Mutating an antibody Fv against a TrmB transcriptional regulator

The target was the transcriptional regulator TrmB from Methanohalobium, or possibly one domain of it: MIDFACKEFELDDVLKCALNLTKSELDIMNYFLRDTDRWVTTENIATELKLDLSTVQKAVKKLHSNEVLKRSQNNLDNGGYVYIYRIYSRREIKNLIMDIVYTWVNRVDNELDQWIMGEQDKQYSKSEKAPI

The starting Fv, numbered sequentially along each chain: VH: QVQLQQPGAELVKPGASVKLSCKASGYVNNYLAMHWVKQRPGHGLEWIGEIIIKLGLTNYNEKIQKKATLTADKSSSTAFMQLSSLTSEDSAVYYCARLDRSLRENVWGAGTTVTVSS VL: DILLTQSPAILSVSPGERVSFSCRASQSVETALHWYQQRTNGSPRLLIKYAERLESGIPSRFSGSGSGTDFTLSINSVESEDIANYYCQQTLSSVYTFGSGTKLEIK

A model of the two together, with the target as the first chain:
Amino acid sequence: MIDFACKEFELDDVLKCALNLTKSELDIMNYFLRDTDRWVTTENIATELKLDLSTVQKAVKKLHSNEVLKRSQNNLDNGGYVYIYRIYSRREIKNLIMDIVYTWVNRVDNELDQWIMGEQDKQYSKSEKAPI
Amino acid sequence: QVQLQQPGAELVKPGASVKLSCKASGYVNNYLAMHWVKQRPGHGLEWIGEIIIKLGLTNYNEKIQKKATLTADKSSSTAFMQLSSLTSEDSAVYYCARLDRSLRENVWGAGTTVTVSS
Amino acid sequence: DILLTQSPAILSVSPGERVSFSCRASQSVETALHWYQQRTNGSPRLLIKYAERLESGIPSRFSGSGSGTDFTLSINSVESEDIANYYCQQTLSSVYTFGSGTKLEIK
């Protein structure tokens, strides 16, 4: 986050920062990015990445709620089901990331405006309290 | 969530100009585009263009660029569209909309009905 | 400009029927195709974004499908409140375009 002005960006840095991901969450997202047409279960991911299933489930839930992943339902024999997940297209992810970036720009702008107004308020208040 | 306020109606004479406003309030991000859409009675929707209020950057439908000029006042978070040399073909409802790229923000104004009559 | 052709221009159906709306793009828009509902005297209302994603607050009887050039909006059991015009929109190109619209009527 703080390095936005200094260095070349790698894609992983952009994804991690924009989506506020841990390393394992980023690894799971990159798993999906290897083949954007593939539907997978959380169990598949946990086995292939050698991660704890609960960690994968939390990450996938986060990615789905942030509209990085779409979810569908595979019905099992005897009435059960399992969720399967697939990543949205790279263009859709770019659009999401760009909207997040502009949200950051707006937040930075607002924080700096508040900082300027806070300094003006201090100077104005100081001047009123010291009548000379 | 952003809220968009447009005046309800404008009555104008042929050949005149009109300046339509769209005021954004609530949670406002002026680094995102404000879009303008035209709808003539009995017709579909026609995209006019977009403006990023904070930056003054515009992008127009080329078919309409000579008719419409998009401007903004960033201090009031208000977008404007000026329509020039009005004819009966310009009688329409004009919507403003806040639509980000992911459509996580998708808010429409109520529209301004412009009537061009002698 | 990317032309969006909607067919048919008018759909007349009975309550409870399944209805499908067609939108065809003159060139691929990938998944950047969105569906709007507009009731008489109302503003457009987003129903489906990016071909298949149901917008929050929209009834689950609405669904969307397609990619590239051929897209479908479906209502699996039409209700009287669904009387409206339906428009597709593409946002792949820098110049956005809307389809010509399909009017839904209830018999």

The structures and binding effects described here may be plausible, but all were computed and none measured.

The first trial combined heavy N29S and D100P. Heavy N29 in CDR-H1 had hydrogen-bonded to the backbone of target Y102 and rested against target N106, while heavy D100 in CDR-H3 sat against the like-charged target D99. Predicted affinity fell sharply, and the variant could not be placed reliably. Serine may have been too short, or proline may have distorted the loop.

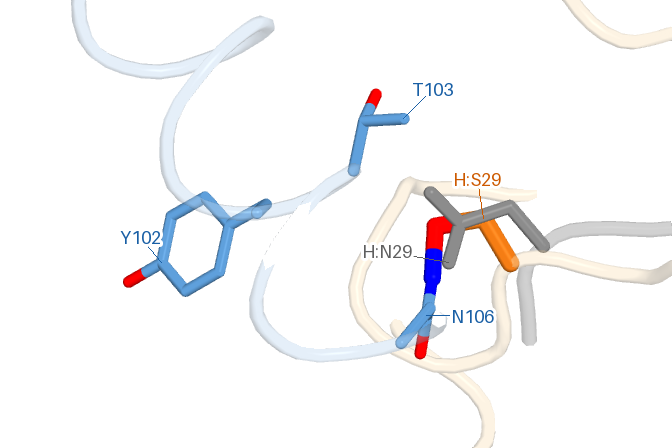
Heavy N29S near target Y102, T103 and N106, with the old side chain gray, the new one orange and target residues blue. In every panel, a dashed line is a polar contact in that particular model; the text follows the consensus of the predictions, so the two can differ.

The second trial was light T31G, at a CDR-L1 threonine that hydrogen-bonded to target E92. Modelled affinity ended up far below that of the parent, the best design so far, and no trustworthy binding mode emerged. Glycine has no hydroxyl to offer the carboxylate and may also have loosened the loop.

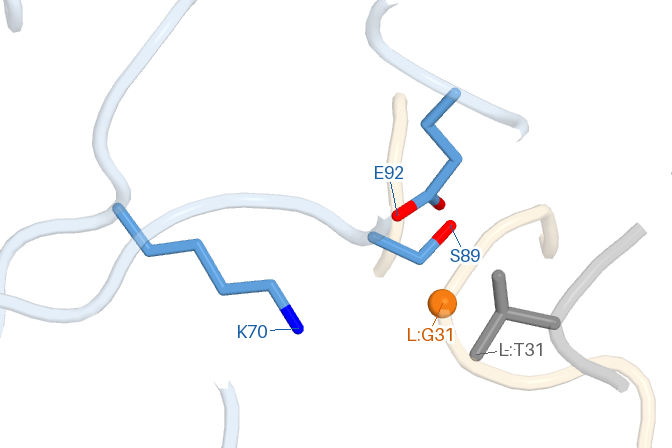
Light T31G with target K70, S89 and E92.

Next came light R53H in CDR-L2, where arginine lay against target Y88 and formed a salt bridge with target E92. The mutation greatly weakened predicted binding and left the pose uncertain. Histidine, shorter and mostly neutral, probably could not replace that long-reaching positive charge.

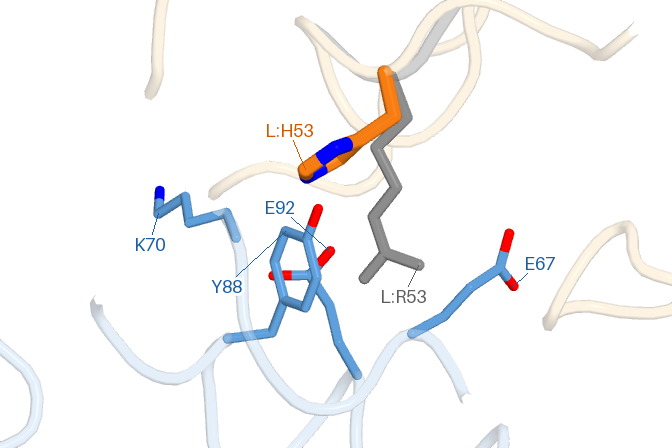
Light R53H, superimposed on the parent's pose, with target E67, K70, Y88 and E92.

The fourth trial paired heavy Y31N with light Y50N. Heavy Y31 had covered target V105, N106 and D109, hydrogen-bonding to the last, and light Y50 had leaned on target E92 and hydrogen-bonded to target N95. The Fv was predicted to bind far worse, with no dependable placement. Asparagine lacks tyrosine's reach and broad face, though either substitution could have been responsible.

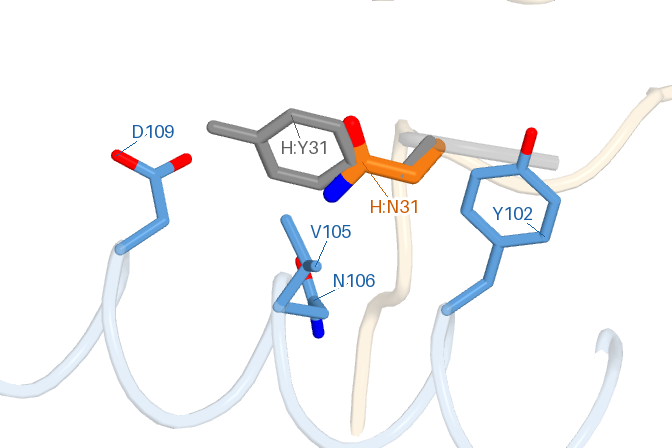
Heavy Y31N with target Y102, V105, N106 and D109.

Light E30D shortened a CDR-L1 glutamate that lay along target R91 and formed a salt bridge with it. Computed affinity dropped steeply, and the complex's geometry was unresolved. Since the charge was conserved, reach or local loop shape presumably mattered.

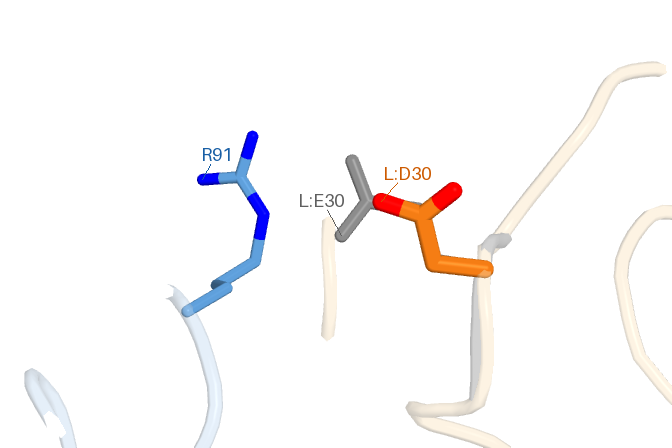
Light E30D, overlaid on the parent's pose, with target R91.

The sixth trial put heavy D100Y, beside target D99, together with light R53H, at the arginine touching target Y88 and E92. Expected affinity was far below the parent's, again without a credible pose. Light R53H had done this alone, so little could be learned about the tyrosine.

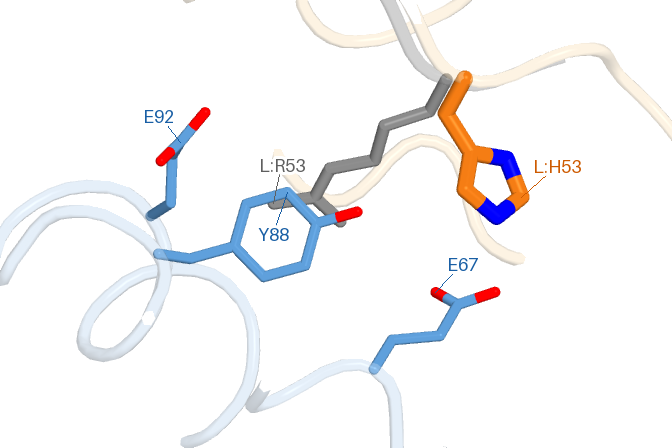
Light R53H with target E67, Y88 and E92.

Heavy D100T changed only the aspartate facing target D99. It improved predicted binding and became the parent. The threonine hydrogen-bonded to target D99, so a small donor had likely relieved the repulsion between two acids. Heavy R101 lost its salt bridge to that residue, while heavy R104 gained a hydrogen bond to the backbone of target N66 and light E52 settled against target K70.

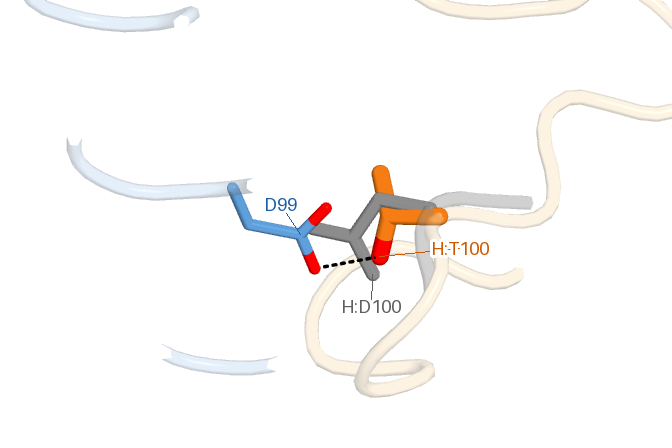
Heavy D100T with target D99.

Light A32E altered a CDR-L1 alanine with no persistent target contact. The model had it binding about as well as the parent, which was kept. The glutamate packed against target R91, formed a salt bridge with it and hydrogen-bonded to target N95, but the contacts just gained at target N66 and K70 disappeared. Those losses, or the cost of desolvating a charge, may have cancelled the benefit.

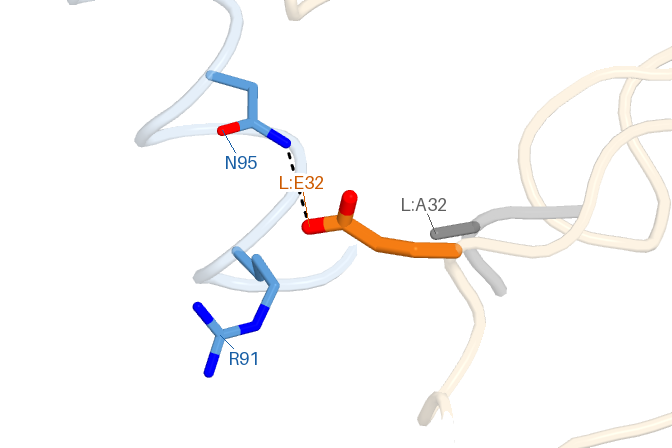
Light A32E with target R91 and N95.

Light L92P replaced the CDR-L3 leucine resting on target R91. Predicted affinity was reduced. Proline made no lasting contact, suggesting that this position needed a side chain long enough to lie against the arginine.

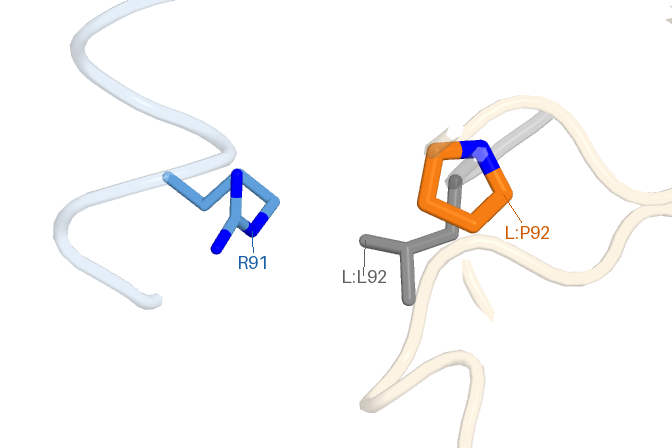
Light L92P with target R91.

The tenth trial combined heavy L32Q and R101K with light A32E and L92Y. Heavy L32 had touched target Y102, and heavy R101 had packed against target N95 and Y102 while its backbone bonded to target D99. Light A32 had no regular partner, and light L92 lay on target R91. Modelled affinity rose above the parent's, and all four were carried forward.

Light E32 formed a salt bridge with target R91, and light Y92 both packed against that arginine and bonded to it through the backbone, while light E30 no longer lay along it. Heavy K101 kept its contacts with target N95 and D99 but left Y102, which heavy Q32 only grazed. The contacts gained earlier at target N66 and K70 lapsed. A better grip on target R91 was a plausible explanation, but no single mutation could be credited.

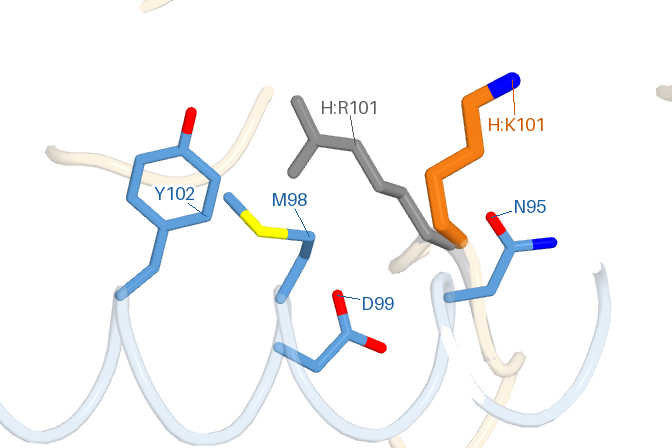
Heavy R101K with target N95, M98, D99 and Y102.

Heavy L57K in CDR-H2 and light E55Q in CDR-L2 changed residues that had no steady contact with the target. The pair strengthened predicted binding and formed the next parent. Neither new residue engaged the target, but heavy R104 regained its bond to the backbone of target N66, and light R53 added a salt bridge to target E67. Both mutations made the Fv more positive, which may have suited the target's acidic patches, although direct contacts did not explain the gain.

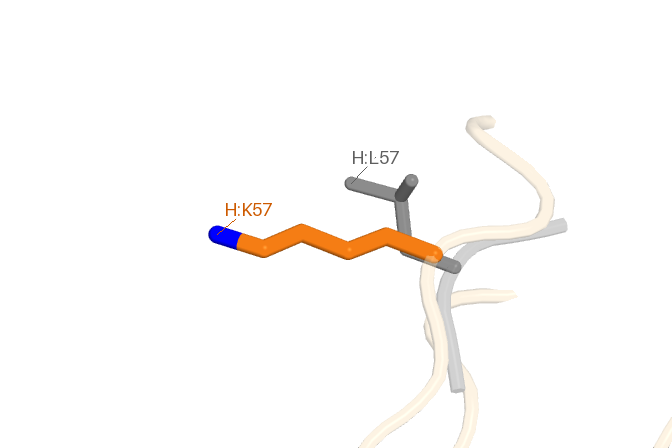
Heavy L57K, with no target residue near enough to draw.

Light T31I revisited the threonine hydrogen-bonded to target E92. The Fv was expected to bind worse with it. Isoleucine merely packed against the glutamate, light Y92 let go of target R91, and heavy R104 lost its bond to target N66. Together with the glycine result, this pointed to the hydroxyl as the useful feature.

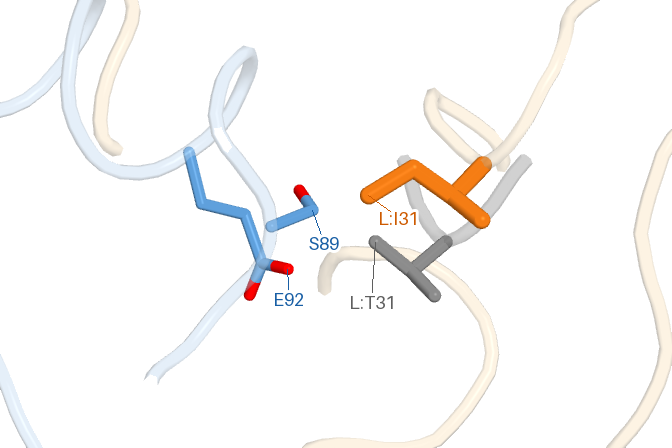
Light T31I with target S89 and E92.

The thirteenth trial combined heavy Q32Y and L103G with light E32D and A51V. Heavy Q32 had brushed target D99 and Y102, heavy L103 had skimmed target D99, light E32 had paired with target R91, and light A51 had no consistent contact. Computed affinity declined.

Heavy Y32 packed against target D99 and Y102 and hydrogen-bonded to target T103 and the D99 backbone, while heavy G103 and light V51 engaged little or nothing. Light D32 kept the salt bridge but lost its packing, and heavy K101 and light Y92 lost their backbone hydrogen bonds. Those losses, or a more flexible CDR-H3, may have outweighed the new contacts.

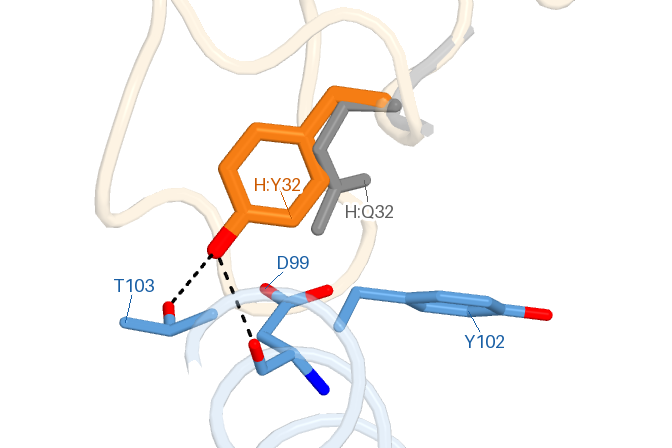
Heavy Q32Y with target D99, Y102 and T103.

Heavy Y31V and light R53L replaced the tyrosine on target V105, N106 and D109 and the arginine spanning target E67, Y88 and E92. Modelled affinity fell far below the parent's. Valine packed against target Y102, V105 and N106 but lost the bond to D109, and leucine only rested against target E67. Heavy N29 also lost its bond to target Y102. Heavy K74 picked up salt bridges to target D109 and D113, apparently too little to offset placing hydrocarbon where acids had had polar partners.

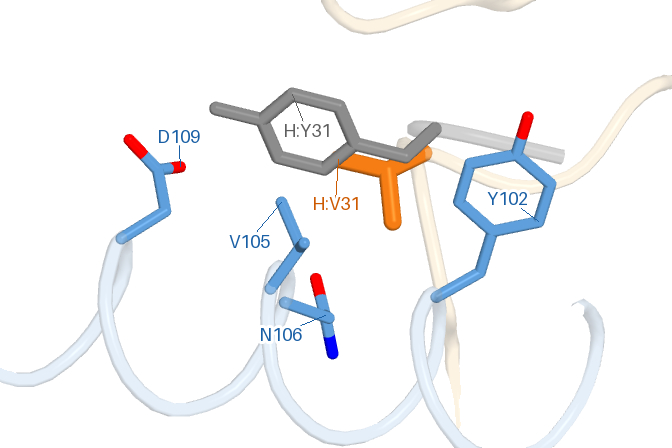
Heavy Y31V with target Y102, V105, N106 and D109.

The fifteenth trial made heavy Y27H, Y31H, K54N and T100A. Heavy Y27 had no stable contact, heavy Y31 and K54 both engaged target D109, and heavy T100 bonded to target D99. The set weakened predicted binding. Heavy H31 reproduced the tyrosine's contacts and H27 remained unengaged, but N54 traded a salt bridge for a hydrogen bond and A100 hardly reached target D99. Heavy N29 again lost its bond to target Y102. Weaker pairing with the aspartates was a likely cause, though the mutations were not separated.

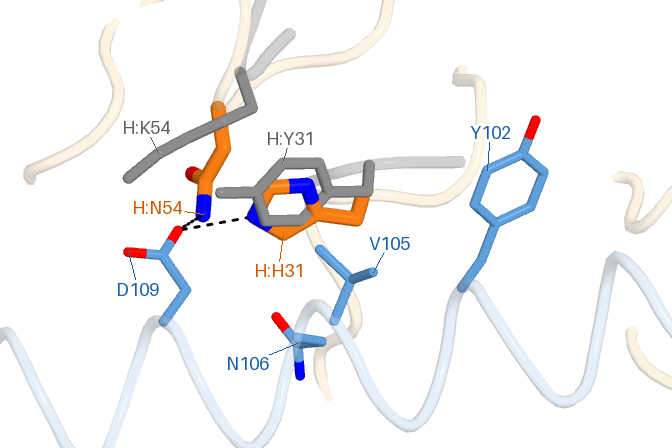
Heavy Y31H and K54N with target Y102, V105, N106 and D109.

Heavy Y27M, at that same unengaged position, was tried with light Y50H, whose tyrosine lay on target E92 and bonded to target N95. The variant was predicted to bind worse. Methionine found no partner, and histidine only brushed target Y88 and E92. Heavy S102 shifted its packing from target D99 to N95 and L96, and the salt bridges from heavy R104 to target E67 and light E52 to target K70 broke. The smaller ring probably could not reach target N95, although an indirect effect of the methionine remained possible.

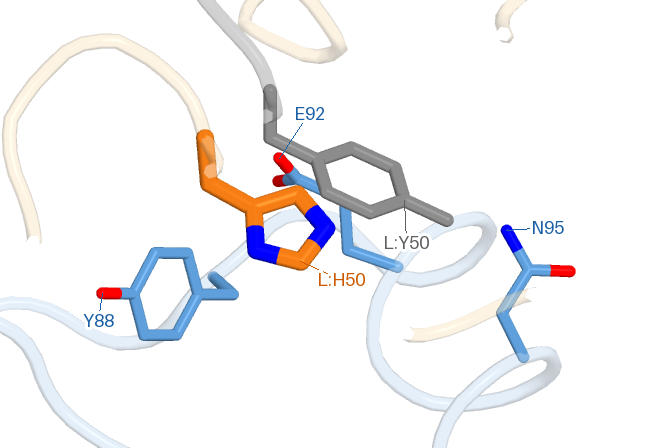
Light Y50H with target Y88, E92 and N95.

The best design was therefore the one from the eleventh trial, carrying heavy L32Q, L57K, D100T and R101K and light A32E, E55Q and L92Y. It was predicted to bind far better than the starting Fv, with a confidently modelled interface.

Its sequence was: VH: QVQLQQPGAELVKPGASVKLSCKASGYVNNYQAMHWVKQRPGHGLEWIGEIIIKLGKTNYNEKIQKKATLTADKSSSTAFMQLSSLTSEDSAVYYCARLTKSLRENVWGAGTTVTVSS VL: DILLTQSPAILSVSPGERVSFSCRASQSVETELHWYQQRTNGSPRLLIKYAERLQSGIPSRFSGSGSGTDFTLSINSVESEDIANYYCQQTYSSVYTFGSGTKLEIK

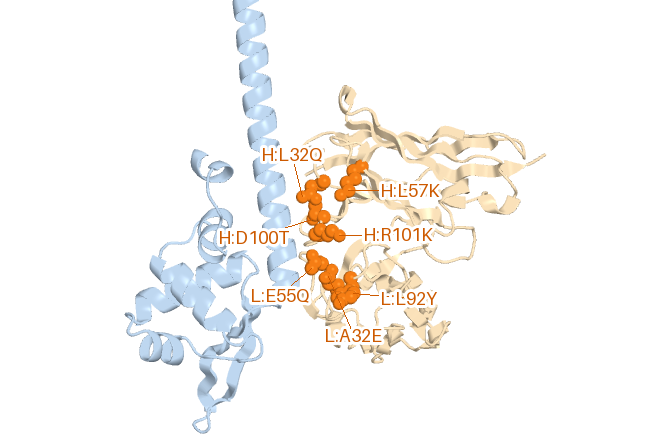
The whole final complex, with the target pale blue, the Fv pale orange and side chains that differ from the start as orange spheres.

Overall, the predictions favored donors and positive charges facing the target's acids. Target D99 took a small hydroxyl at heavy 100, supported by heavy S102 and the K101 backbone. Target E92 and E67 suited light T31, K49 and R53 and heavy R104, while target D109 suited heavy K54. Tyrosines at heavy 31 and light 50 combined packing with hydrogen bonds, and heavy N29 held the backbone of target Y102. The basic spots took glutamates, light E52 for target K70 and light E32 for target R91, with a large side chain at light 92 alongside.

The predictions argued against an acid at heavy 100, losing the hydroxyl at light 31 or the arginine at light 53, shortening light E30, and proline at light 92. Extra contacts were not enough when established ones were lost in exchange.